# Learning what a UbiC-like domain asks of a nanobody

The target is the UbiC transcription regulator-associated domain-containing protein from Levilactobacillus acidifarinae.

Target sequence: MALDAKREQLNHESYMIASAIKTAAAVGKSEATVRVHNEISEESIKNLSRYGILIANTVMDANSFKYTFTIVDASDK

Starting nanobody, with residues numbered straight along the chain: QVQLVESGGGSVQAGGSLRLSCVASGDTSSILHLGWFRQAPGKEREGVAALNVEDGRTYYADSVKGRFTVSLDNAKNTVYLQMNSLKPEDTALYYCAANTVFRSPSGHRIYKFYWGQGTQVTVSA

In silico complex, binder last:
């Protein structure tokens, strides 16, 4: 019950992060900012960095994390 | 808690080469990536090249692939950008940047970029 609700929230926040990055890239911006309630995982950070997307800033408050990602244009994968 | 100092900028004719240097100091163990960004007048700052300090993986913007090389001298905490076959379009203020991680008092990971002051590169036709 509680684990299922948490898993769904984490899945939703992963989509929010991916969506913010895709939206920024589509309009030619080099940064994307998104606010989520759960701390982004180290695995997600490493996966993004493999695509040249680096987490540039964290602002933490009592209830959320605001992340800014910097998009380094294209690298060989 | 990380300081970055760039050097090596200057003026050069198209087709020429320059090598930028950036010395990192302070809490350098917190650094995940070192890299270079640039900003031309009236344009957004853009990524040029970056290097993962743990595994040495490099990343380049399409516009500089094959012409620019980023490298790291761990002993000197210095990242370099070798710029070859320079074009007038490469004219910009070049910034060194460091992607870092720290632990908050509550144990959360806090990520932050540190920026150098920038070094000017001017490429004349």
């Amino acid at each position: 019950m509680a684990l299922d609700a948490k898993r769904e929230q984490l899945n939703h926040e992963s989509y929010m992060i991916a969506s913010a990055i895709k939206t920024a890239a589509a309009v030619g911006k080099s940064e994307a900012t998104v606010r989520v309630h759960n701390e982004i995982s180290e695995e997600s950070i490493k996966n993004l960095s493999r695509y040249g997307i680096l987490i540039a800033n964290t602002v933490m408050d009592a209830n959320s994390f605001k992340y800014t990602f910097t998009i380094v244009d294209a690298s060989d994968k | 808690q990380v300081q970055l100092v760039e050097s090596g900028g200057g003026s050069v004719q198209a087709g020429g080469s320059l090598r930028l240097s950036c010395v990192a100091s302070g809490d350098t163990s917190s650094i995940l990536h070192l890299g270079w960004f640039r900003q031309a007048p009236g344009k957004e700052r853009e990524g040029v090249a970056a290097l993962n300090v743990e595994d040495g993986r490099t990343y380049y913007a399409d516009s500089v692939k094959g012409r620019f090389t980023v490298s790291l001298d761990n002993a000197k905490n210095t990242v370099y950008l070798q710029m070859n076959s320079l074009k007038p379009e490469d004219t910009a203020l070049y910034y060194c940047a460091a992607n870092t991680v720290f632990r908050s008092p509550s144990g959360h990971r806090i990520y932050k970029f540190y920026w150098g002051q920038g070094t000017q590169v001017t490429v004349s036709a």

Every structure and every outcome below is computed, not measured, and any of them could be wrong.

## 1. S104R

What happens when S104, a small residue in the binder's CDR3, becomes a long, charged arginine? The edit is predicted to be harmless, neither better nor worse than the parent sequence, which stays as it is. S104 only grazes the target's M60, while R104 lies against it more fully. The extra contact is probably worth little because it adds no charged partner for the arginine.

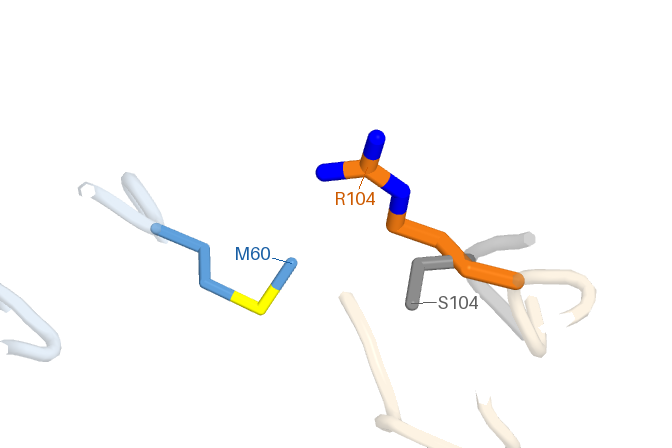
S104R beside the target's M60, with the old side chain in gray, the new one in orange and the target in blue. The close-ups each come from a single predicted structure, whose polar contacts are dashed; only those that persist from model to model count as bonds in the text.

## 2. Y59R

Y59 sits in CDR2. Could arginine take the place of its aromatic ring? Y59R is expected to help, and it becomes part of the parent sequence. The tyrosine side chain hydrogen-bonds to the backbone of the target's S49 and rests against S49, R50 and G52. R59 bonds to the backbone of R50 instead and lies along Y51 and G52. Elsewhere, the binder's E44 gains a hydrogen bond to the backbone of S30, N99 touches L54, and F113 reaches T70. A long, flexible side chain may suit this spot better than a rigid ring.

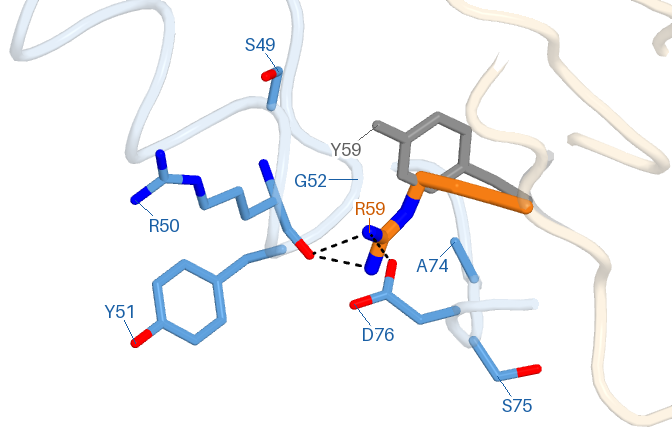
Y59R near target residues S49, R50, Y51 and G52.

## 3. S106G/H108D

Two CDR3 residues change together here: S106 loses its side chain and H108 becomes an aspartate. Does the loop tolerate both? The pair is predicted to be harmful, so the parent sequence stands. S106 has only a slight contact with M60, and G106 has no lasting one. H108 rests against the target's E39, M60 and F65; D108 keeps M60 and F65 but places a negative charge near negative E39. That repulsion is a likely cost, though the variant cannot separate the two edits. The bond from E44 to S30 also disappears.

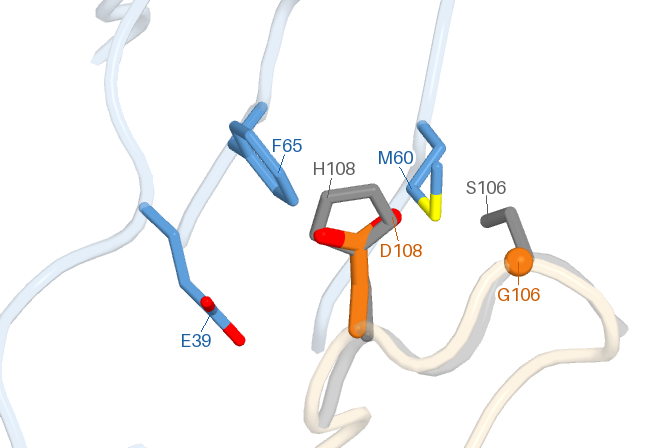
H108D and S106G near target residues E39, M60 and F65.

## 4. I110F

Would a larger, aromatic side chain at I110 in CDR3 make more of its position? I110F is predicted to be harmless, with no real change from the parent sequence, which is kept. I110 touches the target's T58, and F110 touches both T58 and M60. The binder's R103 also forms a salt bridge with E42. The contacts alone do not explain why these additions bring no predicted gain.

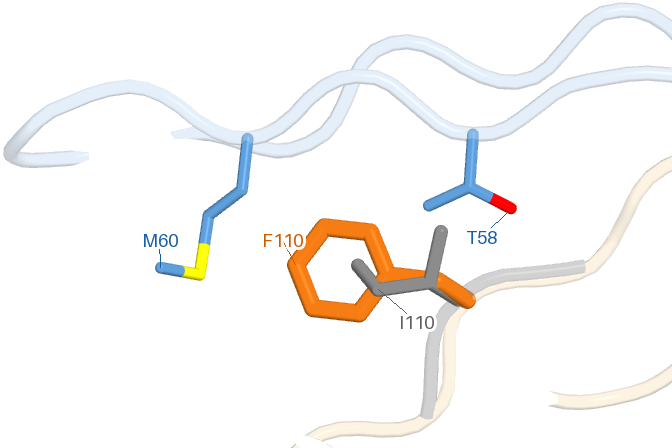
I110F near target residues T58 and M60.

## 5. T58N/N99L/R109K

This variant alters T58 in CDR2 along with N99 and R109 in CDR3. Is keeping the positive charge at 109 enough to carry the set? The combination is predicted to destabilize the complex severely, and the parent sequence remains. T58 has no lasting contact to lose. The N99 side chain, however, hydrogen-bonds to the backbone of I55, and R109 forms a salt bridge with E39, bonds to the backbone of I40 and lies against E42. The model finds no reliable placement for the variant, so its new contacts are unknown. Leucine's inability to replace the hydrogen bond of N99 may contribute, but the three edits cannot be told apart.

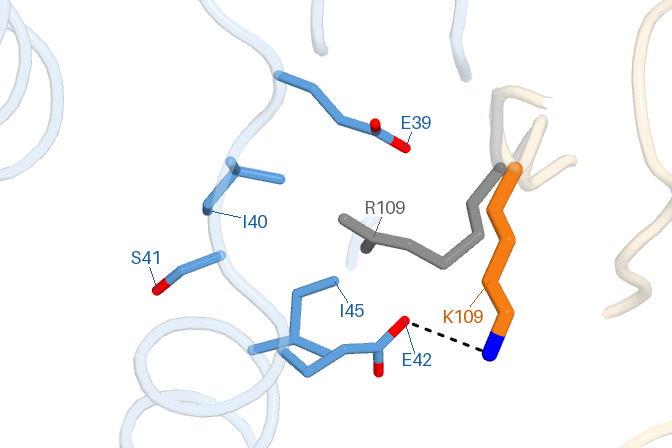
R109K near target residues E39, I40, S41, E42 and I45.

## 6. R57F/R59K/F113V

What if two CDR2 arginines become phenylalanine and lysine, while F113 in CDR3 shrinks to valine? Together, these edits are expected to hurt badly, and none is carried forward. F57 gains a fuller contact with the target's R50. K59 still touches Y51 and G52 and adds a salt bridge with D73. V113 keeps its backbone pairing with A56 but loses the contacts F113 makes with L54 and T70. The smaller side chain probably covers less of this nonpolar patch, although the other edits may share the blame.

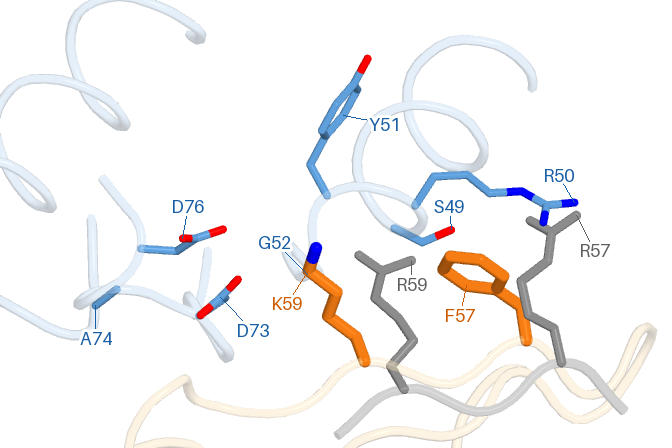
R59K and R57F near target residues S49, R50, Y51, G52 and D73.

## 7. H108R/Y111M/F113Q

Three CDR3 contact residues change at once. Can arginine, methionine and glutamine stand in for histidine, tyrosine and phenylalanine? The variant is predicted to be very harmful, leaving the parent sequence in place. H108 lies against E39, M60 and F65; Y111 covers I45 and I55; F113 covers L54, A56 and T70. The backbones of Y111 and F113 also bond to T58 and A56. No trustworthy arrangement emerges for the variant. Polar glutamine is a plausible misfit beside L54 and A56, but no single edit can be blamed.

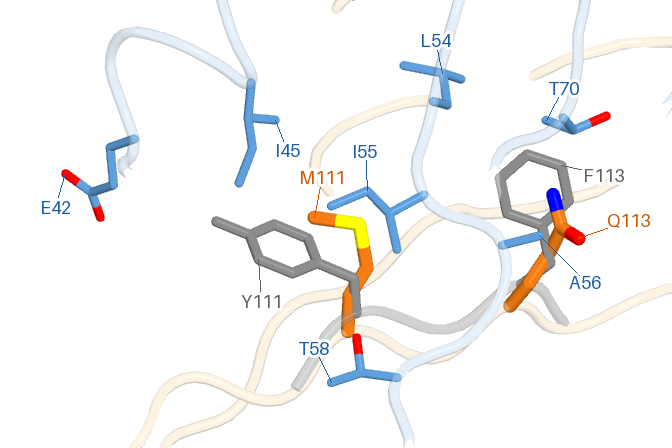
Y111M and F113Q, laid onto the parent's pose, near target residues I45, L54, I55, A56, T58 and T70.

## 8. T58S/S104N/S106N

How much do small polar exchanges matter at T58 in CDR2 and at S104 and S106 in CDR3? The set is predicted to be harmless, and the parent sequence is retained without change. Neither T58 nor S58 makes a lasting target contact. Both serines graze M60, and so do both asparagines. These positions seem to sit at the margin of the interface, where modest polar swaps have little to disturb.

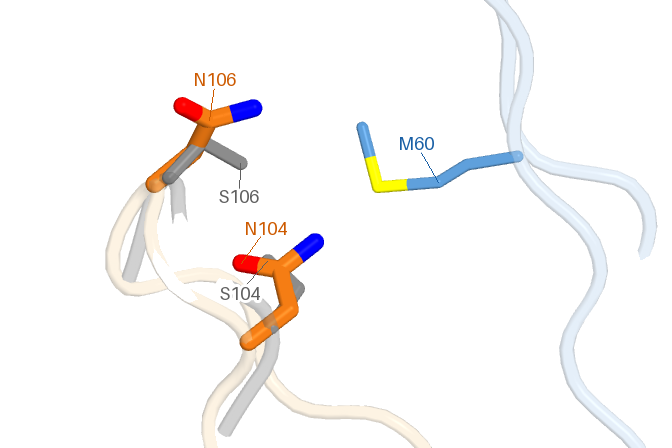
S104N and S106N near target residue M60.

## 9. H108Y/R109E/I110Y

Now three neighbors in CDR3 change, including a reversal of charge at 109. How does the target respond? The variant is predicted to destabilize the complex strongly, so the parent sequence is kept. In the parent, R109 forms a salt bridge with E39 and lies against E42, flanked by H108 on E39, M60 and F65 and by I110 on T58. The model offers no dependable pose with the new residues. A glutamate facing two target glutamates would be expected to meet repulsion, but the two tyrosines may matter too.

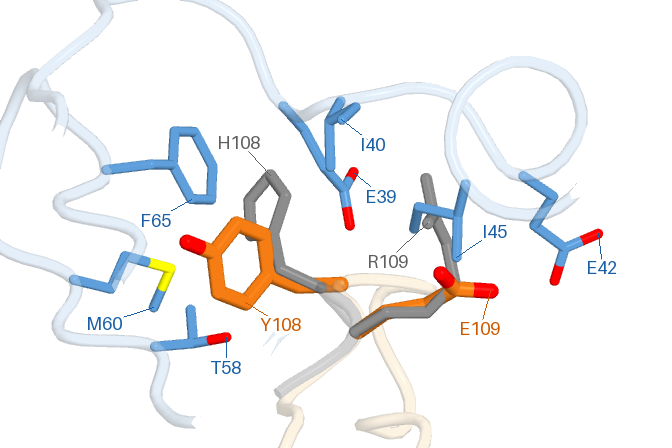
R109E and H108Y, laid onto the parent's pose, near target residues E39, I40, E42, M60 and F65.

## 10. R59L/N99R/F113W

Would the interface accept leucine at 59 in CDR2, with arginine at 99 and tryptophan at 113 in CDR3? These edits are expected to hurt by a wide margin, and the parent sequence stays. R59 bonds to the backbone of R50, N99 to the backbone of I55, and F113 lies against L54, A56 and T70. What replaces those contacts is unclear, since the predicted pose is unreliable. The added bulk at 99 and 113 may be hard to fit, but the result belongs to all three edits.

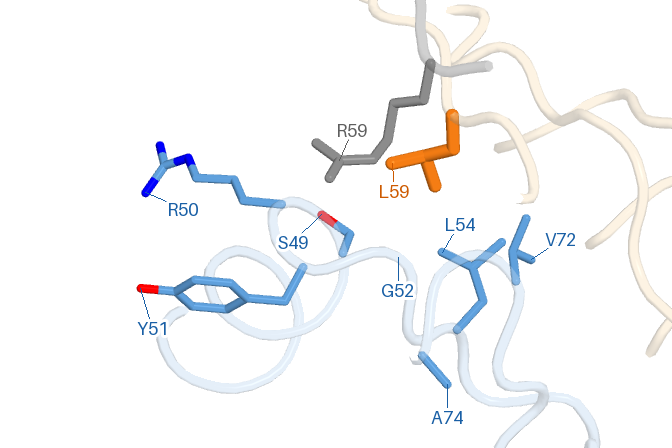
R59L near target residues S49, R50, Y51, G52 and L54.

## 11. R59Y/K112E

Here position 59 returns to its original tyrosine, while K112 in CDR3 changes from positive to negative. Does the pair hold its ground? It is predicted to be harmful, and the parent sequence keeps R59 and K112. Y59 recovers its bond to the backbone of S49 and its contacts with S49, R50 and G52, giving up those of R59 with Y51 and the backbone of R50. Residue 112 only skims I55, A56 and N57 in either form. The bond from E44 to S30 is lost as well. The tyrosine's stiffer ring may again fit less well, though K112E could also contribute.

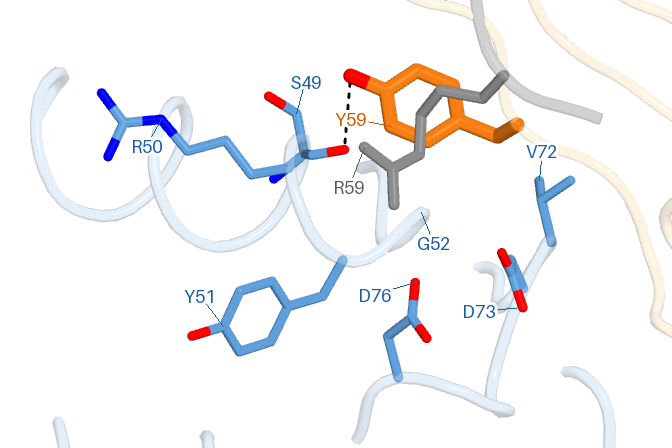
R59Y near target residues S49, R50, Y51 and G52.

## 12. H108P

With no other edit present, can proline replace H108 in CDR3? H108P is expected to hurt, so the histidine remains in the parent sequence. Surprisingly, P108 touches the same target residues: E39, M60 and F65. The variant even gains a hydrogen bond from the binder's D62 to S75 and a salt bridge from R103 to E42. The listed contacts therefore do not account for the loss; proline's restricted backbone may strain the loop.

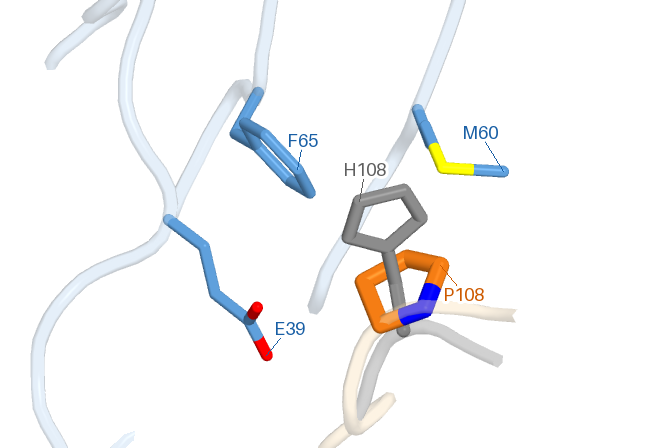
H108P near target residues E39, M60 and F65.

## 13. S104A/S106Y

One CDR3 serine is trimmed to alanine, and another grows into tyrosine. What does that do at the loop's edge? The pair is predicted to be harmful, and the parent sequence is unchanged. A104 grazes M60 just as S104 does. S106 also has a slight contact with M60, but Y106 has no lasting contact with the target. A large aromatic ring without a partner may be a burden here, though the edits are not tested separately.

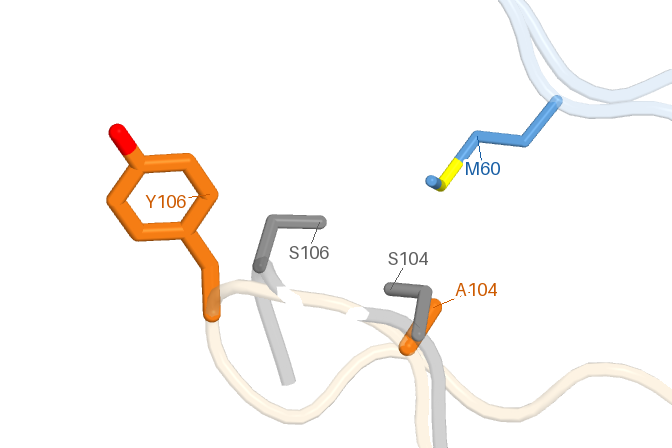
S104A and S106Y near target residue M60.

## 14. S104Y/Y111W/F113Y

Can CDR3 carry a different set of aromatic residues, with tyrosine at 104 and 113 and tryptophan at 111? This variant is predicted to destabilize the complex greatly, and the parent sequence is kept. Y111 lies against I45 and I55, F113 against L54, A56 and T70, while S104 merely brushes M60. The model cannot place the new set with confidence. The larger tryptophan may crowd its surroundings, but this combination does not show which edit matters most.

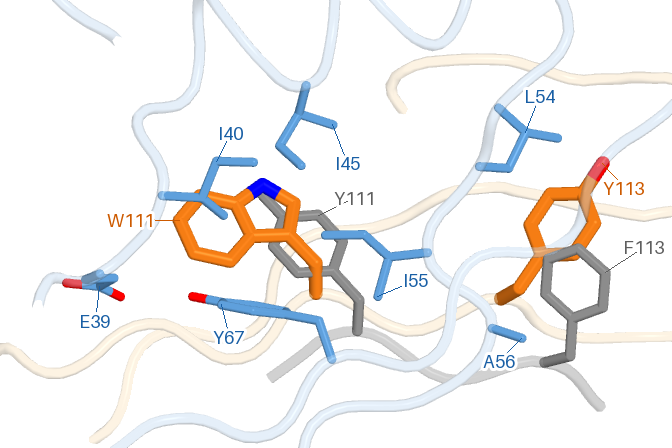
Y111W and F113Y near target residues I45, L54, I55, A56 and Y67.

## 15. E54P/R59P/R109Y

Two prolines enter CDR2 as tyrosine replaces R109 in CDR3. Can the interface adapt? The variant is expected to hurt severely, so nothing is carried forward. P54 loses a faint contact with K46, and P59 touches only G52. Y109 keeps its backbone bond to E39 but loses the salt bridge and the contacts with I40 and E42. Some contacts do appear: H33 reaches S49, and D55 forms a salt bridge with R50. Others vanish, including those from E44 to S30, N99 to L54 and H108 to E39. Uncharged tyrosine cannot replace the arginine's salt bridge, a likely part of a shared loss.

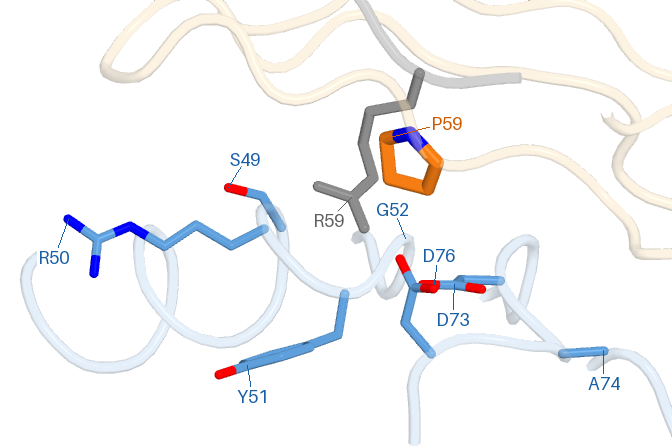
R59P near target residues S49, R50, Y51, G52 and D73.

## 16. A50Y/R59M

What if CDR2 gains a tyrosine at 50 and trades the charge at 59 for methionine? The pair is predicted to stabilize the complex, and both edits enter the parent sequence. A50 has no lasting target contact, whereas Y50 bonds to the backbone of S49 and rests against G52, L54 and V72. M59 gives up the hydrogen bond of R59 but touches R50, Y51 and G52. The binder's D62 also gains contacts with D73, A74 and S75. More nonpolar contact across CDR2 may help, but the two edits share the credit.

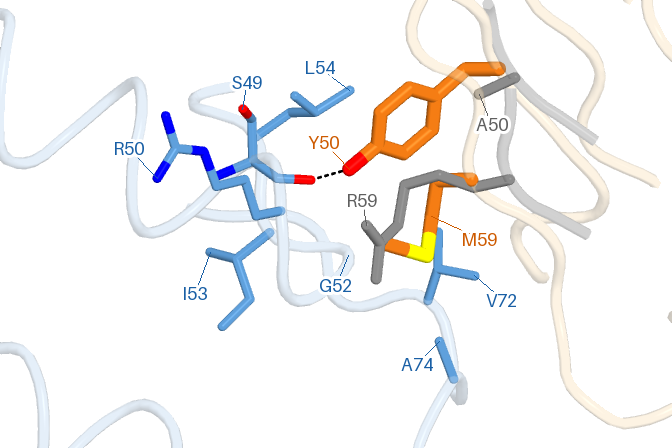
R59M and A50Y near target residues S49, R50, G52, L54 and V72.

## 17. M59Y/N99E/F113Y

With Y50 and M59 now in the parent sequence, does tyrosine at 59 fare differently, alongside N99E and F113Y in CDR3? The trio is predicted to be harmful and is not adopted. Y59 touches only R50, losing Y51 and G52. E99 keeps N99's contact with L54 and its bond to the backbone of I55. Y113 retains the contacts of F113 and adds I55 and a hydrogen bond to T70. The reduced contact at 59 is one possible reason, but the edits remain entangled.

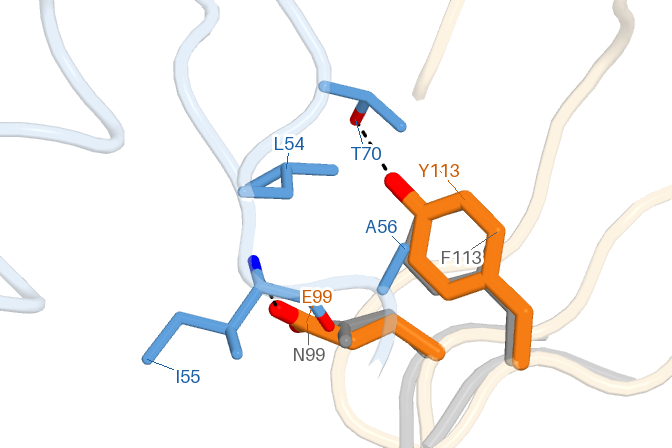
F113Y and N99E near target residues L54, I55, A56 and T70.

## 18. S30R/Y50A/F113M

This variant puts arginine at 30 in CDR1, returns position 50 to alanine and places methionine at 113. Is that a fair exchange? It is predicted to be helpful, and all three edits join the parent sequence. R30, like S30, has no lasting target contact. A50 touches V72 but loses Y50's bond to S49 and its contacts with G52 and L54. M113 keeps every contact of F113, including the backbone pairing with A56. Nearby, F37 gains V72 and M59 gains L54, while D62 loses its contacts with D73, A74 and S75. Flexible, nonpolar methionine may suit the patch around 113, but the gain cannot be assigned to one edit.

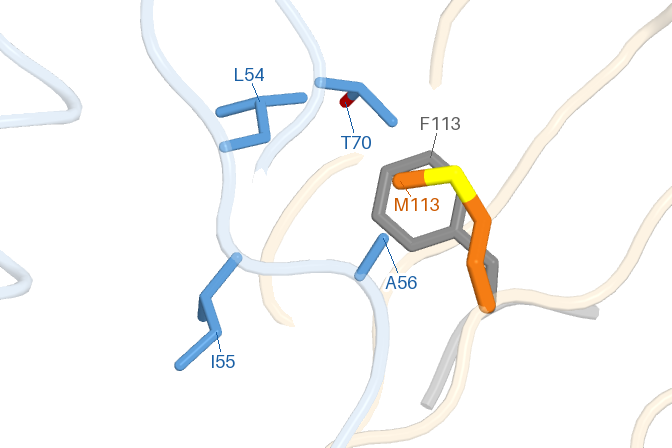
F113M near target residues L54, I55, A56 and T70.

## 19. Y111W

Tested by itself, can tryptophan replace Y111 in CDR3? Y111W is predicted to be severely harmful, so the parent sequence keeps its tyrosine. W111 actually touches more of the target, adding I40, N57 and Y67 to I45 and I55, and it preserves both backbone bonds to T58. R109 gains a salt bridge with E42 too. Yet R57 loses R50, and M113 loses L54. The larger ring probably disturbs its neighbors more than its own contacts repay.

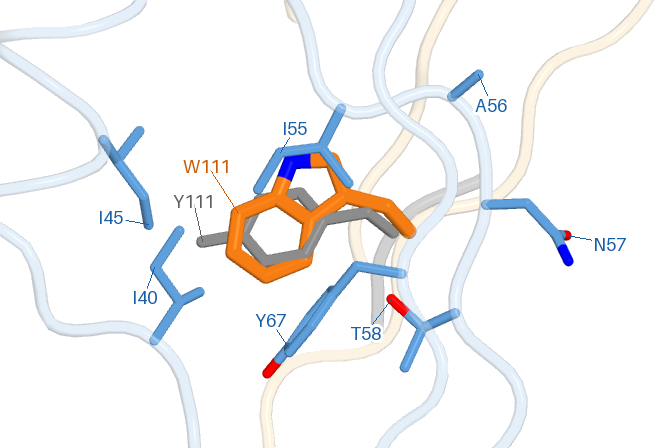
Y111W near target residues I40, I45, I55, N57, T58 and Y67.

## The best design

The best design is the parent sequence left after Y111W. It differs from the start by S30R, Y59M and F113M, with A50 back in its original form, and is predicted to be far better than the start.

Final nanobody sequence: QVQLVESGGGSVQAGGSLRLSCVASGDTSRILHLGWFRQAPGKEREGVAALNVEDGRTMYADSVKGRFTVSLDNAKNTVYLQMNSLKPEDTALYYCAANTVFRSPSGHRIYKMYWGQGTQVTVSA

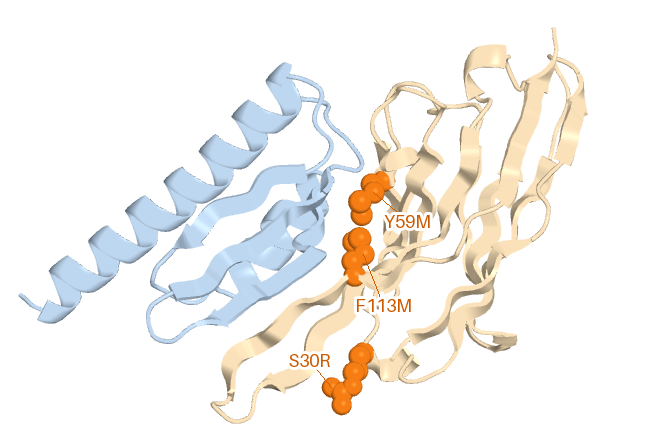
The whole final complex, with the target in pale blue, the binder in pale orange and the side chains that differ from the start as orange spheres.

## What this target wants from a binder

The predictions favor a CDR3 that carries most of the interface. At 109 they favor arginine, which answers the target's E39 and E42; lysine, glutamate and tyrosine all appear in strongly losing variants, though never alone. At 111 they favor tyrosine against I45 and I55, and Y111W is the clearest warning against extra bulk.

Position 113 calls for a nonpolar side chain over L54, A56 and T70. Phenylalanine and methionine both serve, while valine, glutamine, tryptophan and tyrosine appear only in losing combinations. Asparagine at 99 is the safe choice for bonding to the backbone of I55, although its replacements are never isolated. Histidine is favored at 108: proline hurts by itself, and an acidic residue there risks repulsion from E39. Position 110 is more forgiving, accepting isoleucine or phenylalanine.

In CDR2, position 59 favors a long, flexible side chain. Arginine improves on tyrosine by itself, and methionine appears in the best design, but lysine and leucine occur in losing sets, so length alone is no guarantee. Position 50 works as alanine or tyrosine, depending on its surroundings.

At the margin, 104 and 106 tolerate some polar changes but offer little predicted gain. The role of R30 is unresolved, since it touches nothing steadily. Above all, the predictions favor fit over contact count: a new contact helps only if its neighbors can keep theirs.